# Shaping a minibinder against a DUF3617 family protein

The target is a DUF3617 family protein from Alphaproteobacteria, or possibly one domain of it. The site is a largely hydrophobic face of beta strands, bordered by loops and a short helix.

Target sequence: MIAKNFALGAARLAVLALAVAGAPCPAAADGLQPGYWKITSTPEVNGAPAPPQEKMRCMSPAETADLGQTFSPQANTINATCERVEHALTPDSLTWRLACTGQVTMEVAGAFKFETPQRYVAEVRTQMTIVGQTVSSRVTIEGERVGECP

The binder is a helical minibinder of 67 residues.

Starting sequence: NSEKLRKKLLEILKKLLSFLGIDDPEKKKKIEKAFRDTDDEETLKEIFTEYFAEIIVDFVFNGIRNQ

Backbone model:
């Protein structure tokens, strides 16, 4: 009884080198893409709604490279003594708190979520005492990239 | 009654602008005119709410310059 042997054909070693010319991931540091952004702010003051505001902003590569600075208030721009009492940046979020004293007492806190390279949401809360009155505000913010800067 | 409210709300907005270092004479003039032209307390509160919100939004996003 003869065992049947199958002839092995020559193996073609065609290694297809898949050169994926991947576009570089356009994510800036901390995840927002530079460009032309539509920013919609929806404010409430002492619980009363105010009309939404839309603003357009050209965000540069430098601004998207440092989201912690770009989305934080500058303490030296206020005519008061202000301290940054909280600042926490993660790859997809930013929280900060600024406390100011002087003739006006003010506390402002921001919370940002960088959802995609083309979208963020935020909430900014303000509580202040001015001329013996307490005023509170909340601004809900949506940023969306709409294209290249004009 | 509405005169006391007008004066108080306007003073609050002026103090806010000064505190934030906002030097915008056209905005200040518009606010003063809007308050002066209004006798209704509910409308005064609406005007206050809208300008206060505008000032806060500008402070948060456009940077408040020392001017």
């Amino acid at each position: 009884m003869i065992a049947k042997n199958f002839a092995l054909g020559a193996a073609r070693l065609a290694v297809l080198a898949l050169a994926v010319a991947g576009a570089p991931c356009p994510a800036a540091a901390d995840g927002l893409q530079p460009g032309y952004w539509k920013i919609t702010s929806t404010p409430e003051v002492n619980g009363a709604p105010a009309p939404p505001q839309e603003k357009m902003r050209c965000m540069s590569p430098a601004e998207t490279a440092d989201l912690g600075q770009t989305f934080s208030p500058q303490a030296n721009t206020i005519n008061a003594t202000c301290e940054r009492v909280e600042h926490a940046l993660t790859p997809d979020s930013l929280t900060w708190r600024l406390a100011c004293t002087g003739q006006v007492t003010m506390e402002v806190a921001g919370a940002f979520k960088f959802e995609t390279p083309q979208r963020y949401v935020a909430e900014v809360r303000t509580q202040m005492t001015i001329v013996g009155q307490t005023v509170s505000s909340r601004v809900t913010i949506e940023g969306e990239r709409v294209g290249e800067c004009p | 009654n509405s005169e006391k409210l007008r004066k108080k709300l306007l003073e609050i907005l002026k103090k806010l602008l000064s505190f934030l270092g906002i030097d915008d004479p056209e905005k200040k003039k518009k606010i003063e005119k809007a308050f002066r032209d209004t006798d209704d307390e509910e409308t005064l509160k609406e005007i206050f709410t809208e300008y206060f919100a505008e000032i806060i939004v500008d402070f948060v996003f456009n940077g408040i310059r020392n001017q």

Every structure and outcome here is computed rather than measured. Each trial mutates the parent, the best binder so far, and is compared with it.

Trial 1. Changing Ile12 to Leu and Leu16 to Phe seems to leave predicted affinity intact. Both lie in the binder's first helix. Leu12 keeps target Ile130 and Gln133 but lets go of Val131, while Phe16 adds target Ile130 to its contact with Met128. One greasy arrangement apparently substitutes for another, and the parent stays.

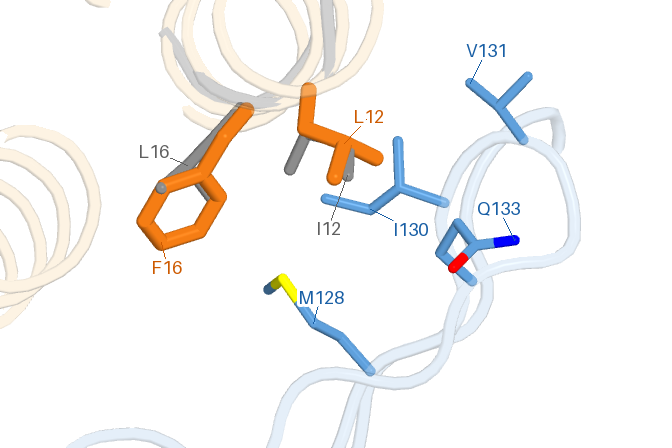
Ile12 to Leu and Leu16 to Phe beside target Met128, Ile130, Val131 and Gln133, with old side chains gray, new ones orange and target residues blue. The close-ups each come from a single predicted structure, whose polar contacts are dashed; the description keeps to bonds found in a majority of the models.

Trial 2. Given Ala53 to Leu and Glu54 to Gly in the third helix, the variant is expected to bind less well than the parent. Leu53 reaches past target Pro43 to Gln53 and Val139, but binder Val57 loses Val139. Glu54 only grazed the target. Crowding by leucine or loosening of the helix by glycine could be responsible.

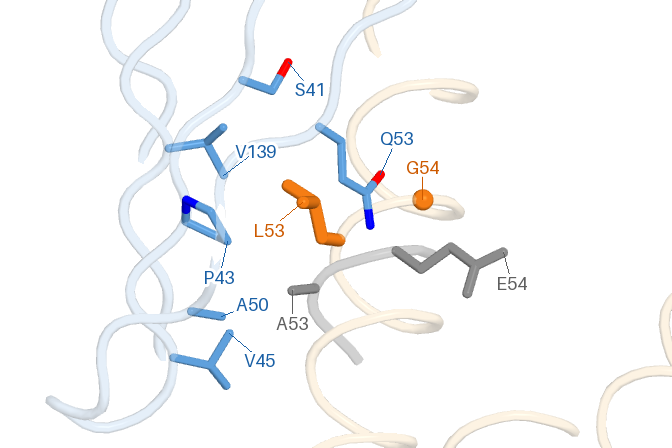
Ala53 to Leu and Glu54 to Gly near target Pro43, Gln53 and Val139.

Trial 3. Next come Glu11 to Phe and Lys15 to Trp, and the predicted verdict is a loss. Both rings settle on target Ile130, with Trp15 also reaching Val104, but both positions give up Val131. Binder Leu16 and Phe19 lose contacts too, suggesting that the added bulk shifts the first helix.

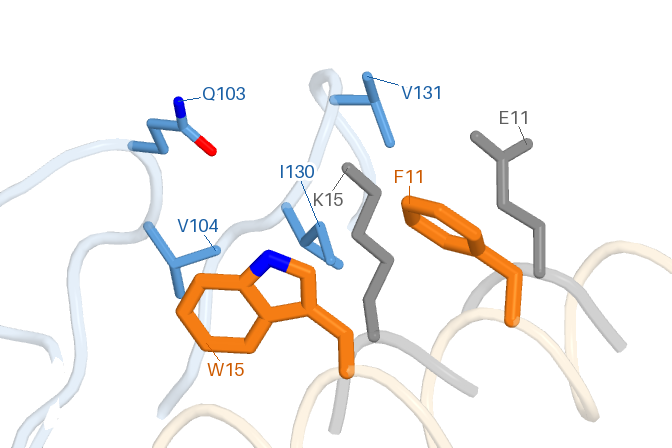
Glu11 to Phe and Lys15 to Trp near target Val104, Ile130 and Val131.

Trial 4. With Phe48 to Leu and Phe52 to Val, the modelled binder engages the target less readily. In the third helix, Phe52 spanned target Val45, Met128 and Val135, whereas valine reaches only Val45. Position 48 loses its faint contact. The smaller side chains probably leave this hydrophobic patch underfilled.

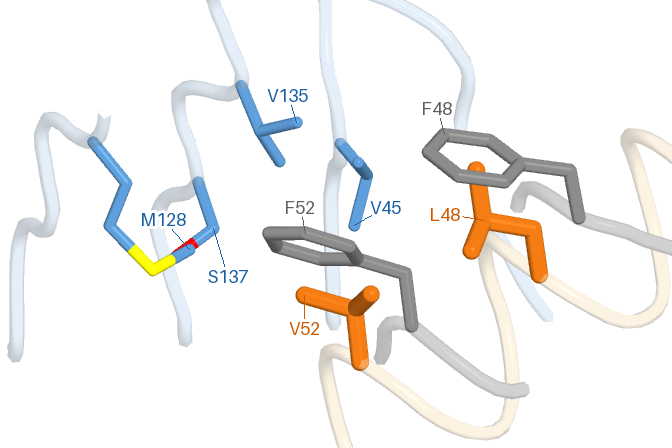
Phe48 to Leu and Phe52 to Val facing target Val45, Met128 and Val135.

Trial 5. Introducing Thr49 to Val and Phe61 to Asn is predicted to tighten binding. Val49 keeps target Val45 and adds Ala48. At the far end of the third helix, Asn61 trades the ring's packing against target Phe71, Phe112 and Ile141 for a hydrogen bond to Ser41. Either change might outweigh that lost packing, and both enter the new parent.

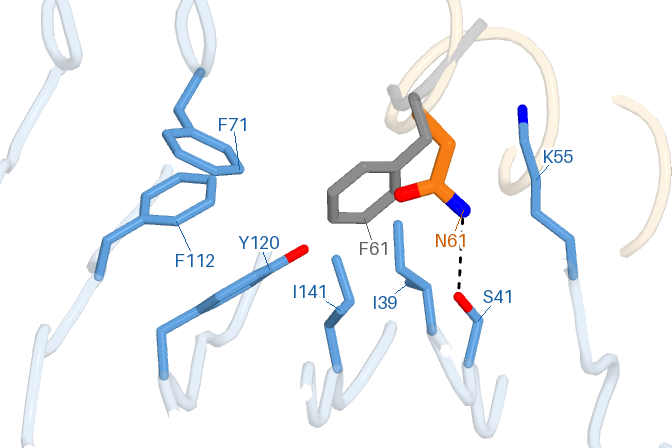
Phe61 to Asn among target Ser41, Phe71, Phe112 and Ile141.

Trial 6. For Glu11 to Leu and Arg65 to Tyr, the computed call is that binding is flat. Leu11 touches target Val131, as glutamate did. In the binder's tail, Arg65 had no lasting partner, while Tyr65 finds target Phe71 and Phe112. The contacts do not explain why this aromatic packing brings no gain, and the parent is unchanged.

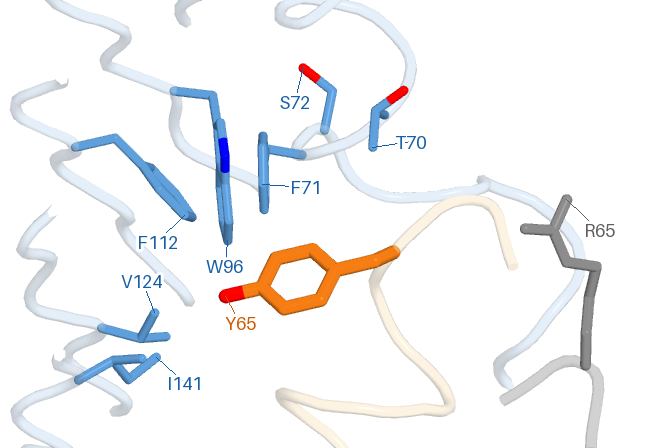
Arg65 to Tyr near target Phe71 and Phe112, with the old binder laid onto the new pose.

Trial 7. Together, Glu11 to Ser, Ile12 to Leu and Val57 to Ile seem to diminish predicted affinity. Ser11 leaves target Val131 and Leu12 leaves Gln133, while Ile57 keeps valine's partners, target Ser41, Pro43, Gln53 and Val139. A looser hold by the first helix is plausible, although Leu12 was tolerated in trial 1.

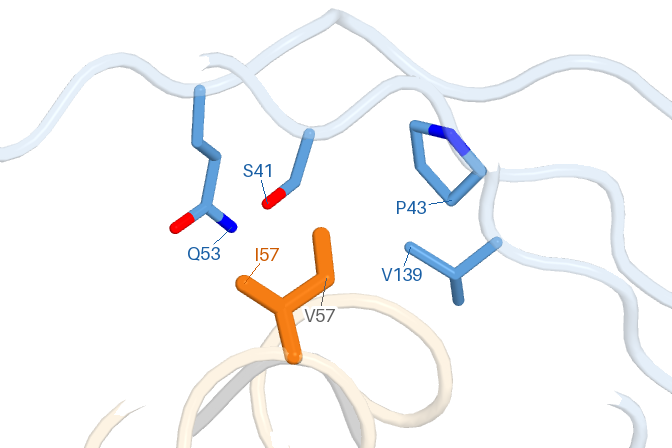
Val57 to Ile against target Ser41, Pro43, Gln53 and Val139.

Trial 8. Given Ile56 to Met and Ile64 to Phe, the variant is expected to surpass the parent in binding. Both isoleucines only skimmed the target. Flexible Met56, in the third helix, now lies against target Thr126 and Met128. In the tail, Phe64 meets target Ser72, Pro73 and Trp96, with a backbone hydrogen bond to Thr77. Both seem to fill unused space, and both are carried forward.

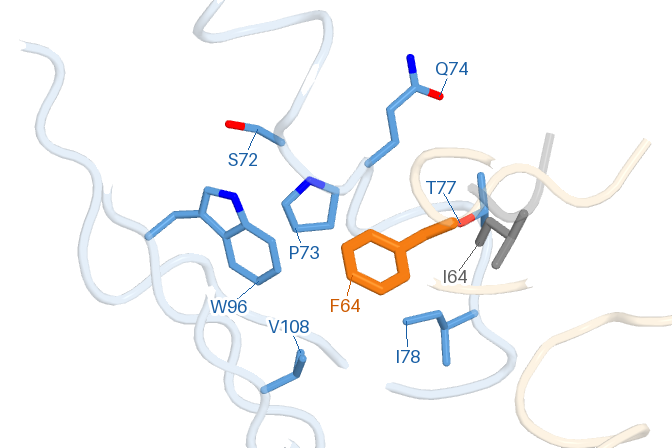
Ile64 to Phe beside target Ser72, Pro73, Thr77 and Trp96.

Trial 9. The mutations are Glu54 to Gln, Asn61 to Thr and Arg65 to Tyr, and the predicted verdict is neutral. Position 54 remains marginal. Thr61 gives up the hydrogen bond to target Ser41, and Tyr65 exchanges one to Gln74 for packing on Arg57 and Thr70. New contacts elsewhere, including binder Leu20 on target Met106, may compensate. The parent stands.

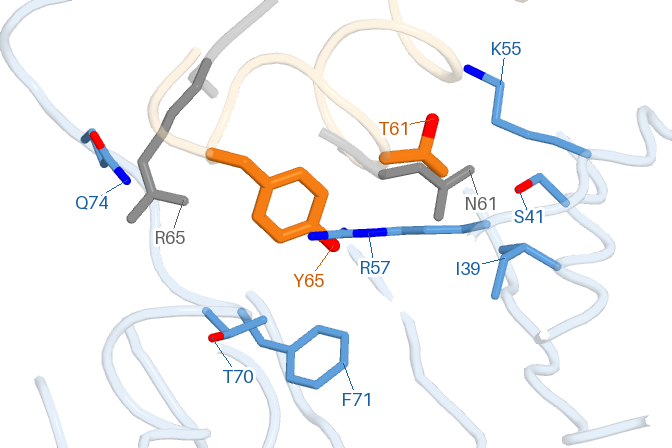
Asn61 to Thr and Arg65 to Tyr near target Ser41, Arg57, Thr70 and Gln74, with the old binder laid onto the new pose.

Trial 10. Carrying Phe19 to Leu, Phe64 to Leu and Arg65 to Gln, the modelled binder engages the target about as before. Leu19 loses target Ile78 and Ala80 but keeps Val104, Met106 and a backbone hydrogen bond with Asn79. Leu64 still covers target Pro73 and Trp96, and Gln65 moves to Phe71. Neither ring appears indispensable here, but the parent is retained.

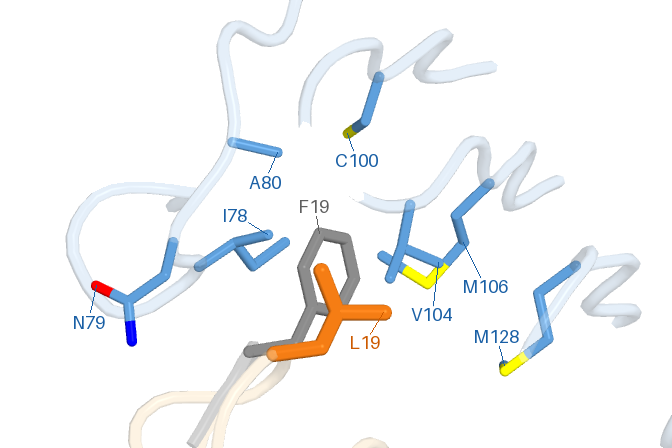
Phe19 to Leu near target Ile78, Asn79, Val104 and Met106.

Trial 11. Putting Ser18 to Leu and Asn61 to Gly into the binder is predicted to weaken binding. Position 18 bonds to target Asn79 through its backbone, which leucine preserves. Gly61 loses both the hydrogen bond to target Ser41 and the packing against Lys55. That loss, together with glycine's poor fit to a helix, is the likelier cause.

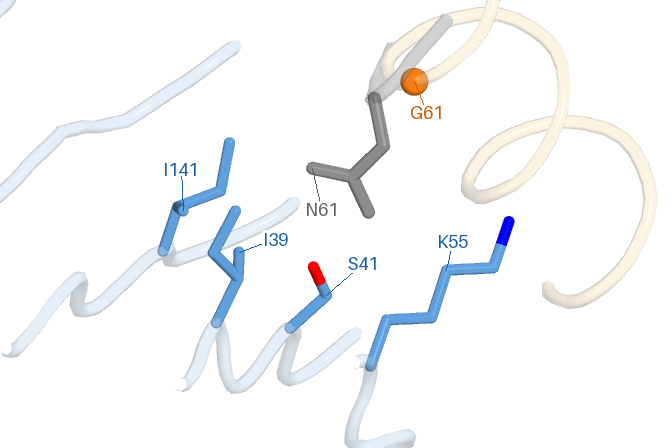
Asn61 to Gly near target Ser41 and Lys55.

Trial 12. For Leu16 to Ala, Phe19 to Ala and Arg65 to Gly, the computed call is that binding is up. Ala16 keeps only target Met128, and Ala19 keeps Val104 and the Asn79 backbone bond, while binder Leu20 now packs against target Met106 and Met128. Gly65 forms backbone hydrogen bonds with target Gln69, Ser72 and Gln74, though binder Asn61 loses target Ser41. Smaller residues may let helix and tail sit closer. All three join the parent.

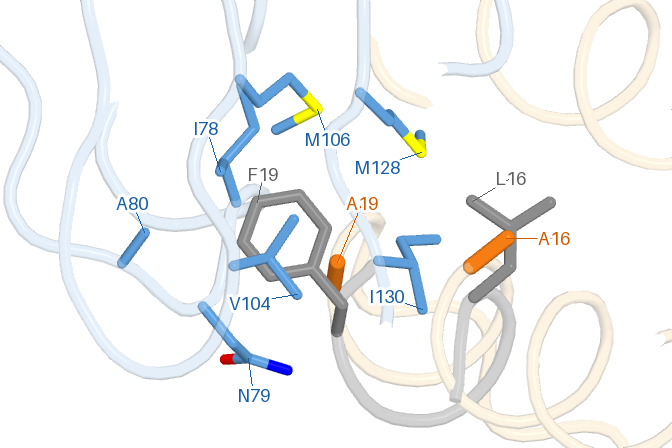
Leu16 to Ala and Phe19 to Ala facing target Asn79, Val104, Met106 and Met128.

Trial 13. Changing Leu20 to Val and Asn61 to Val seems to lower predicted affinity. Val20 still touches target Met106 and Met128. Val61 stays against target Lys55 but loses the backbone hydrogen bond to it, and binder Gly63 loses its bond with target Gln74. Valine branches near the backbone and suits helices poorly, which may disturb either position.

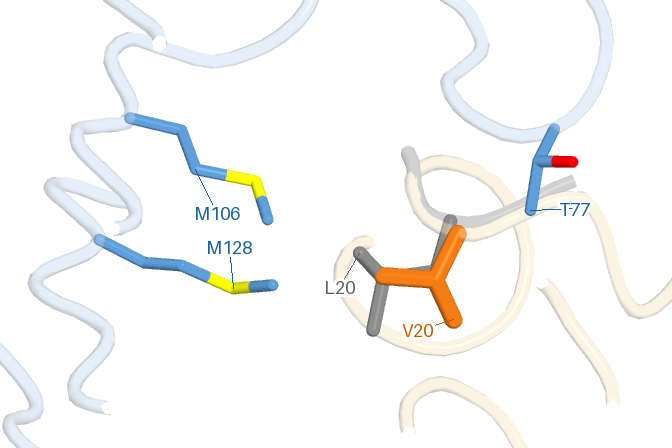
Leu20 to Val against target Met106 and Met128.

Trial 14. Given Ala19 to Asp and Leu20 to Phe, the variant is expected to fall far short of the parent in binding. Asp19 keeps alanine's contacts but places a charge against hydrophobic target Val104, where shedding water is probably costly. Phe20 adds target Ile78, yet binder Ala16 loses target Met128, so the ring may also prop the helix away.

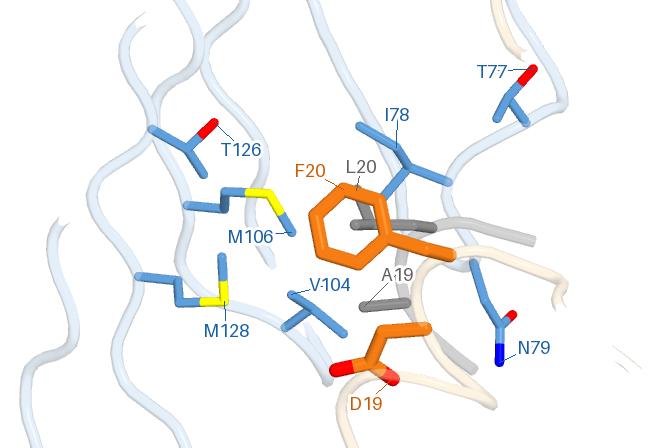
Ala19 to Asp and Leu20 to Phe near target Ile78, Val104, Met106 and Met128.

Trial 15. This trial combines Lys8 to Ala, Phe52 to Leu and Phe64 to Arg, and the predicted verdict is a large loss. Ala8 no longer reaches target Gln133, and Leu52 loses Met128. Phe64 was nestled among target Phe71, Ser72, Pro73, Trp96 and Val124, of which arginine retains only Pro73 and Trp96. A charge in this greasy pocket is a likely contributor, though no trial isolates it.

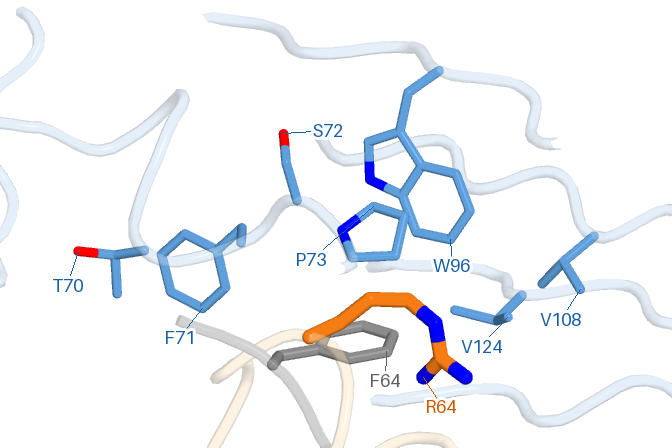
Phe64 to Arg among target Phe71, Pro73, Trp96 and Val124.

Trial 16. With Phe48 to Met, Ala53 to Phe and Asn61 to Ser, the modelled binder engages the target far less readily. These positions previously met target Val135, Pro43 and Lys55, respectively. The variant has no reliable placement, so its contacts cannot be read. As in trial 2, enlarging Ala53 may crowd the target's strand.

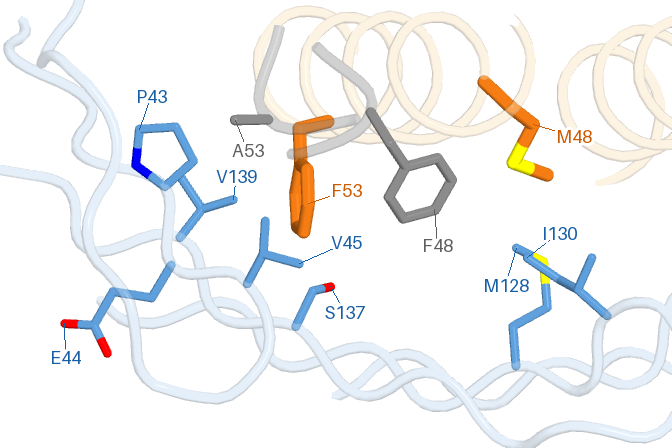
Phe48 to Met and Ala53 to Phe near target Pro43, Val45 and Val139.

Trial 17. Adding Lys8 to Asn and Ile12 to Val is predicted to make little difference to binding. Asn8 replaces packing against target Gln133 with a hydrogen bond, while Val12 drops Gln133 but keeps Ile130. This edge of the interface seems tolerant of modest changes, and the parent stays.

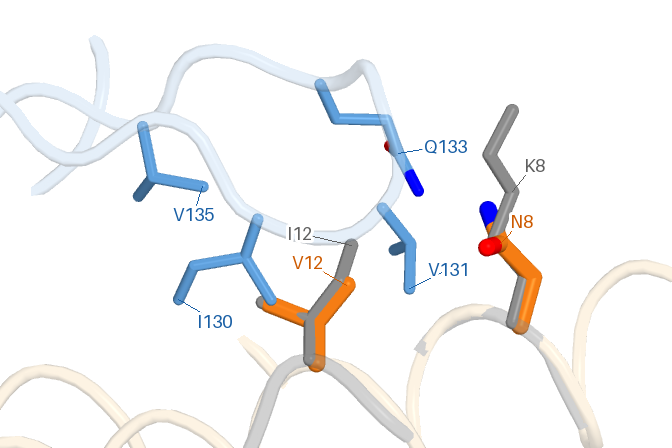
Lys8 to Asn and Ile12 to Val beside target Ile130 and Gln133.

Trial 18. For Ile12 to Asp and Val49 to Glu, the computed call is that binding is sharply down. Asp12 sets a carboxylate against target Met128 and Ile130, neither of which can balance it. Glu49 leaves target Ala48 and only brushes Asn46, and binder Ala19 loses its backbone bond with target Asn79. Charges replacing hydrophobic contacts probably unsettle the whole fit.

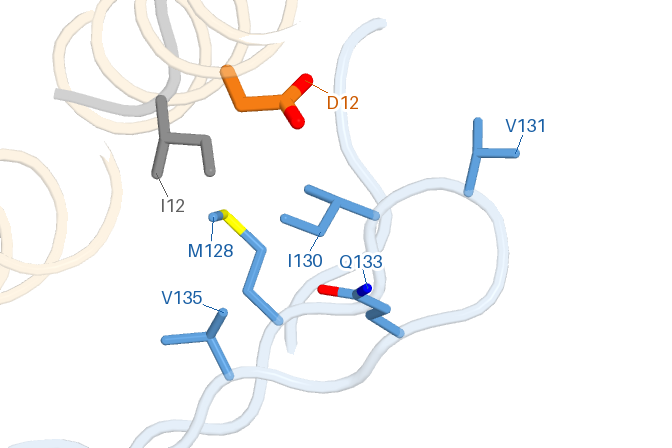
Ile12 to Asp near target Met128 and Ile130.

The best design overall comes from trial 12 and includes the mutations of trials 5 and 8. It is predicted to bind far better than the start, with a confidently modelled interface.

Final sequence: NSEKLRKKLLEILKKALSALGIDDPEKKKKIEKAFRDTDDEETLKEIFVEYFAEIMVDFVNNGFGNQ

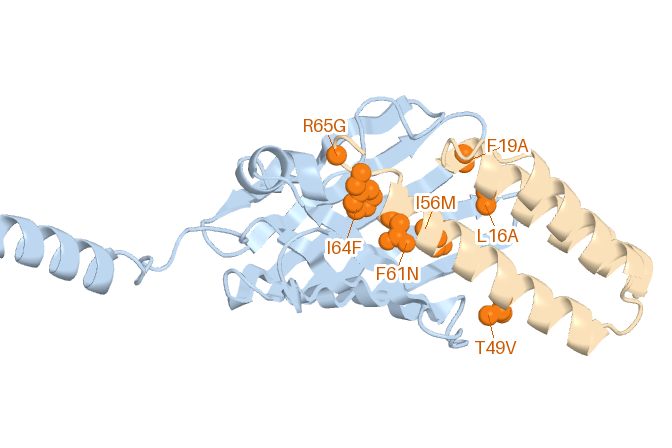
The final complex, with the target pale blue, the binder pale orange and side chains that differ from the start as orange spheres.

The predictions favor a hydrophobic center with backbone hydrogen bonds at its rim, though mutations came in groups and individual roles are inferred. On the binder's first helix, they favor an aliphatic residue at 12 against target Ile130, alanines at 16 and 19, and Leu20 against target Met106 and Met128. On the third helix, they favor Phe52 across target Val45, Met128 and Val135, with Phe48 and Val49 nearby, a small residue at 53 against target Pro43, and Met56 on target Thr126. Binder Val57, Phe59 and Val60 extend this packing, and Asn61 suits the polar edge at target Lys55.

The binder's tail does best with a hydrophobic residue at 64, beside target Pro73 and Trp96, and glycine at 65, bonding to target Gln69, Ser72 and Gln74. Backbone bonds from binder positions 18, 19 and 21 to target Asn79 and Thr77 complete the rim. The predictions argue against charges at binder positions 12, 19, 49 and 64, shrinking Phe52, enlarging Ala53, and placing glycine within the third helix.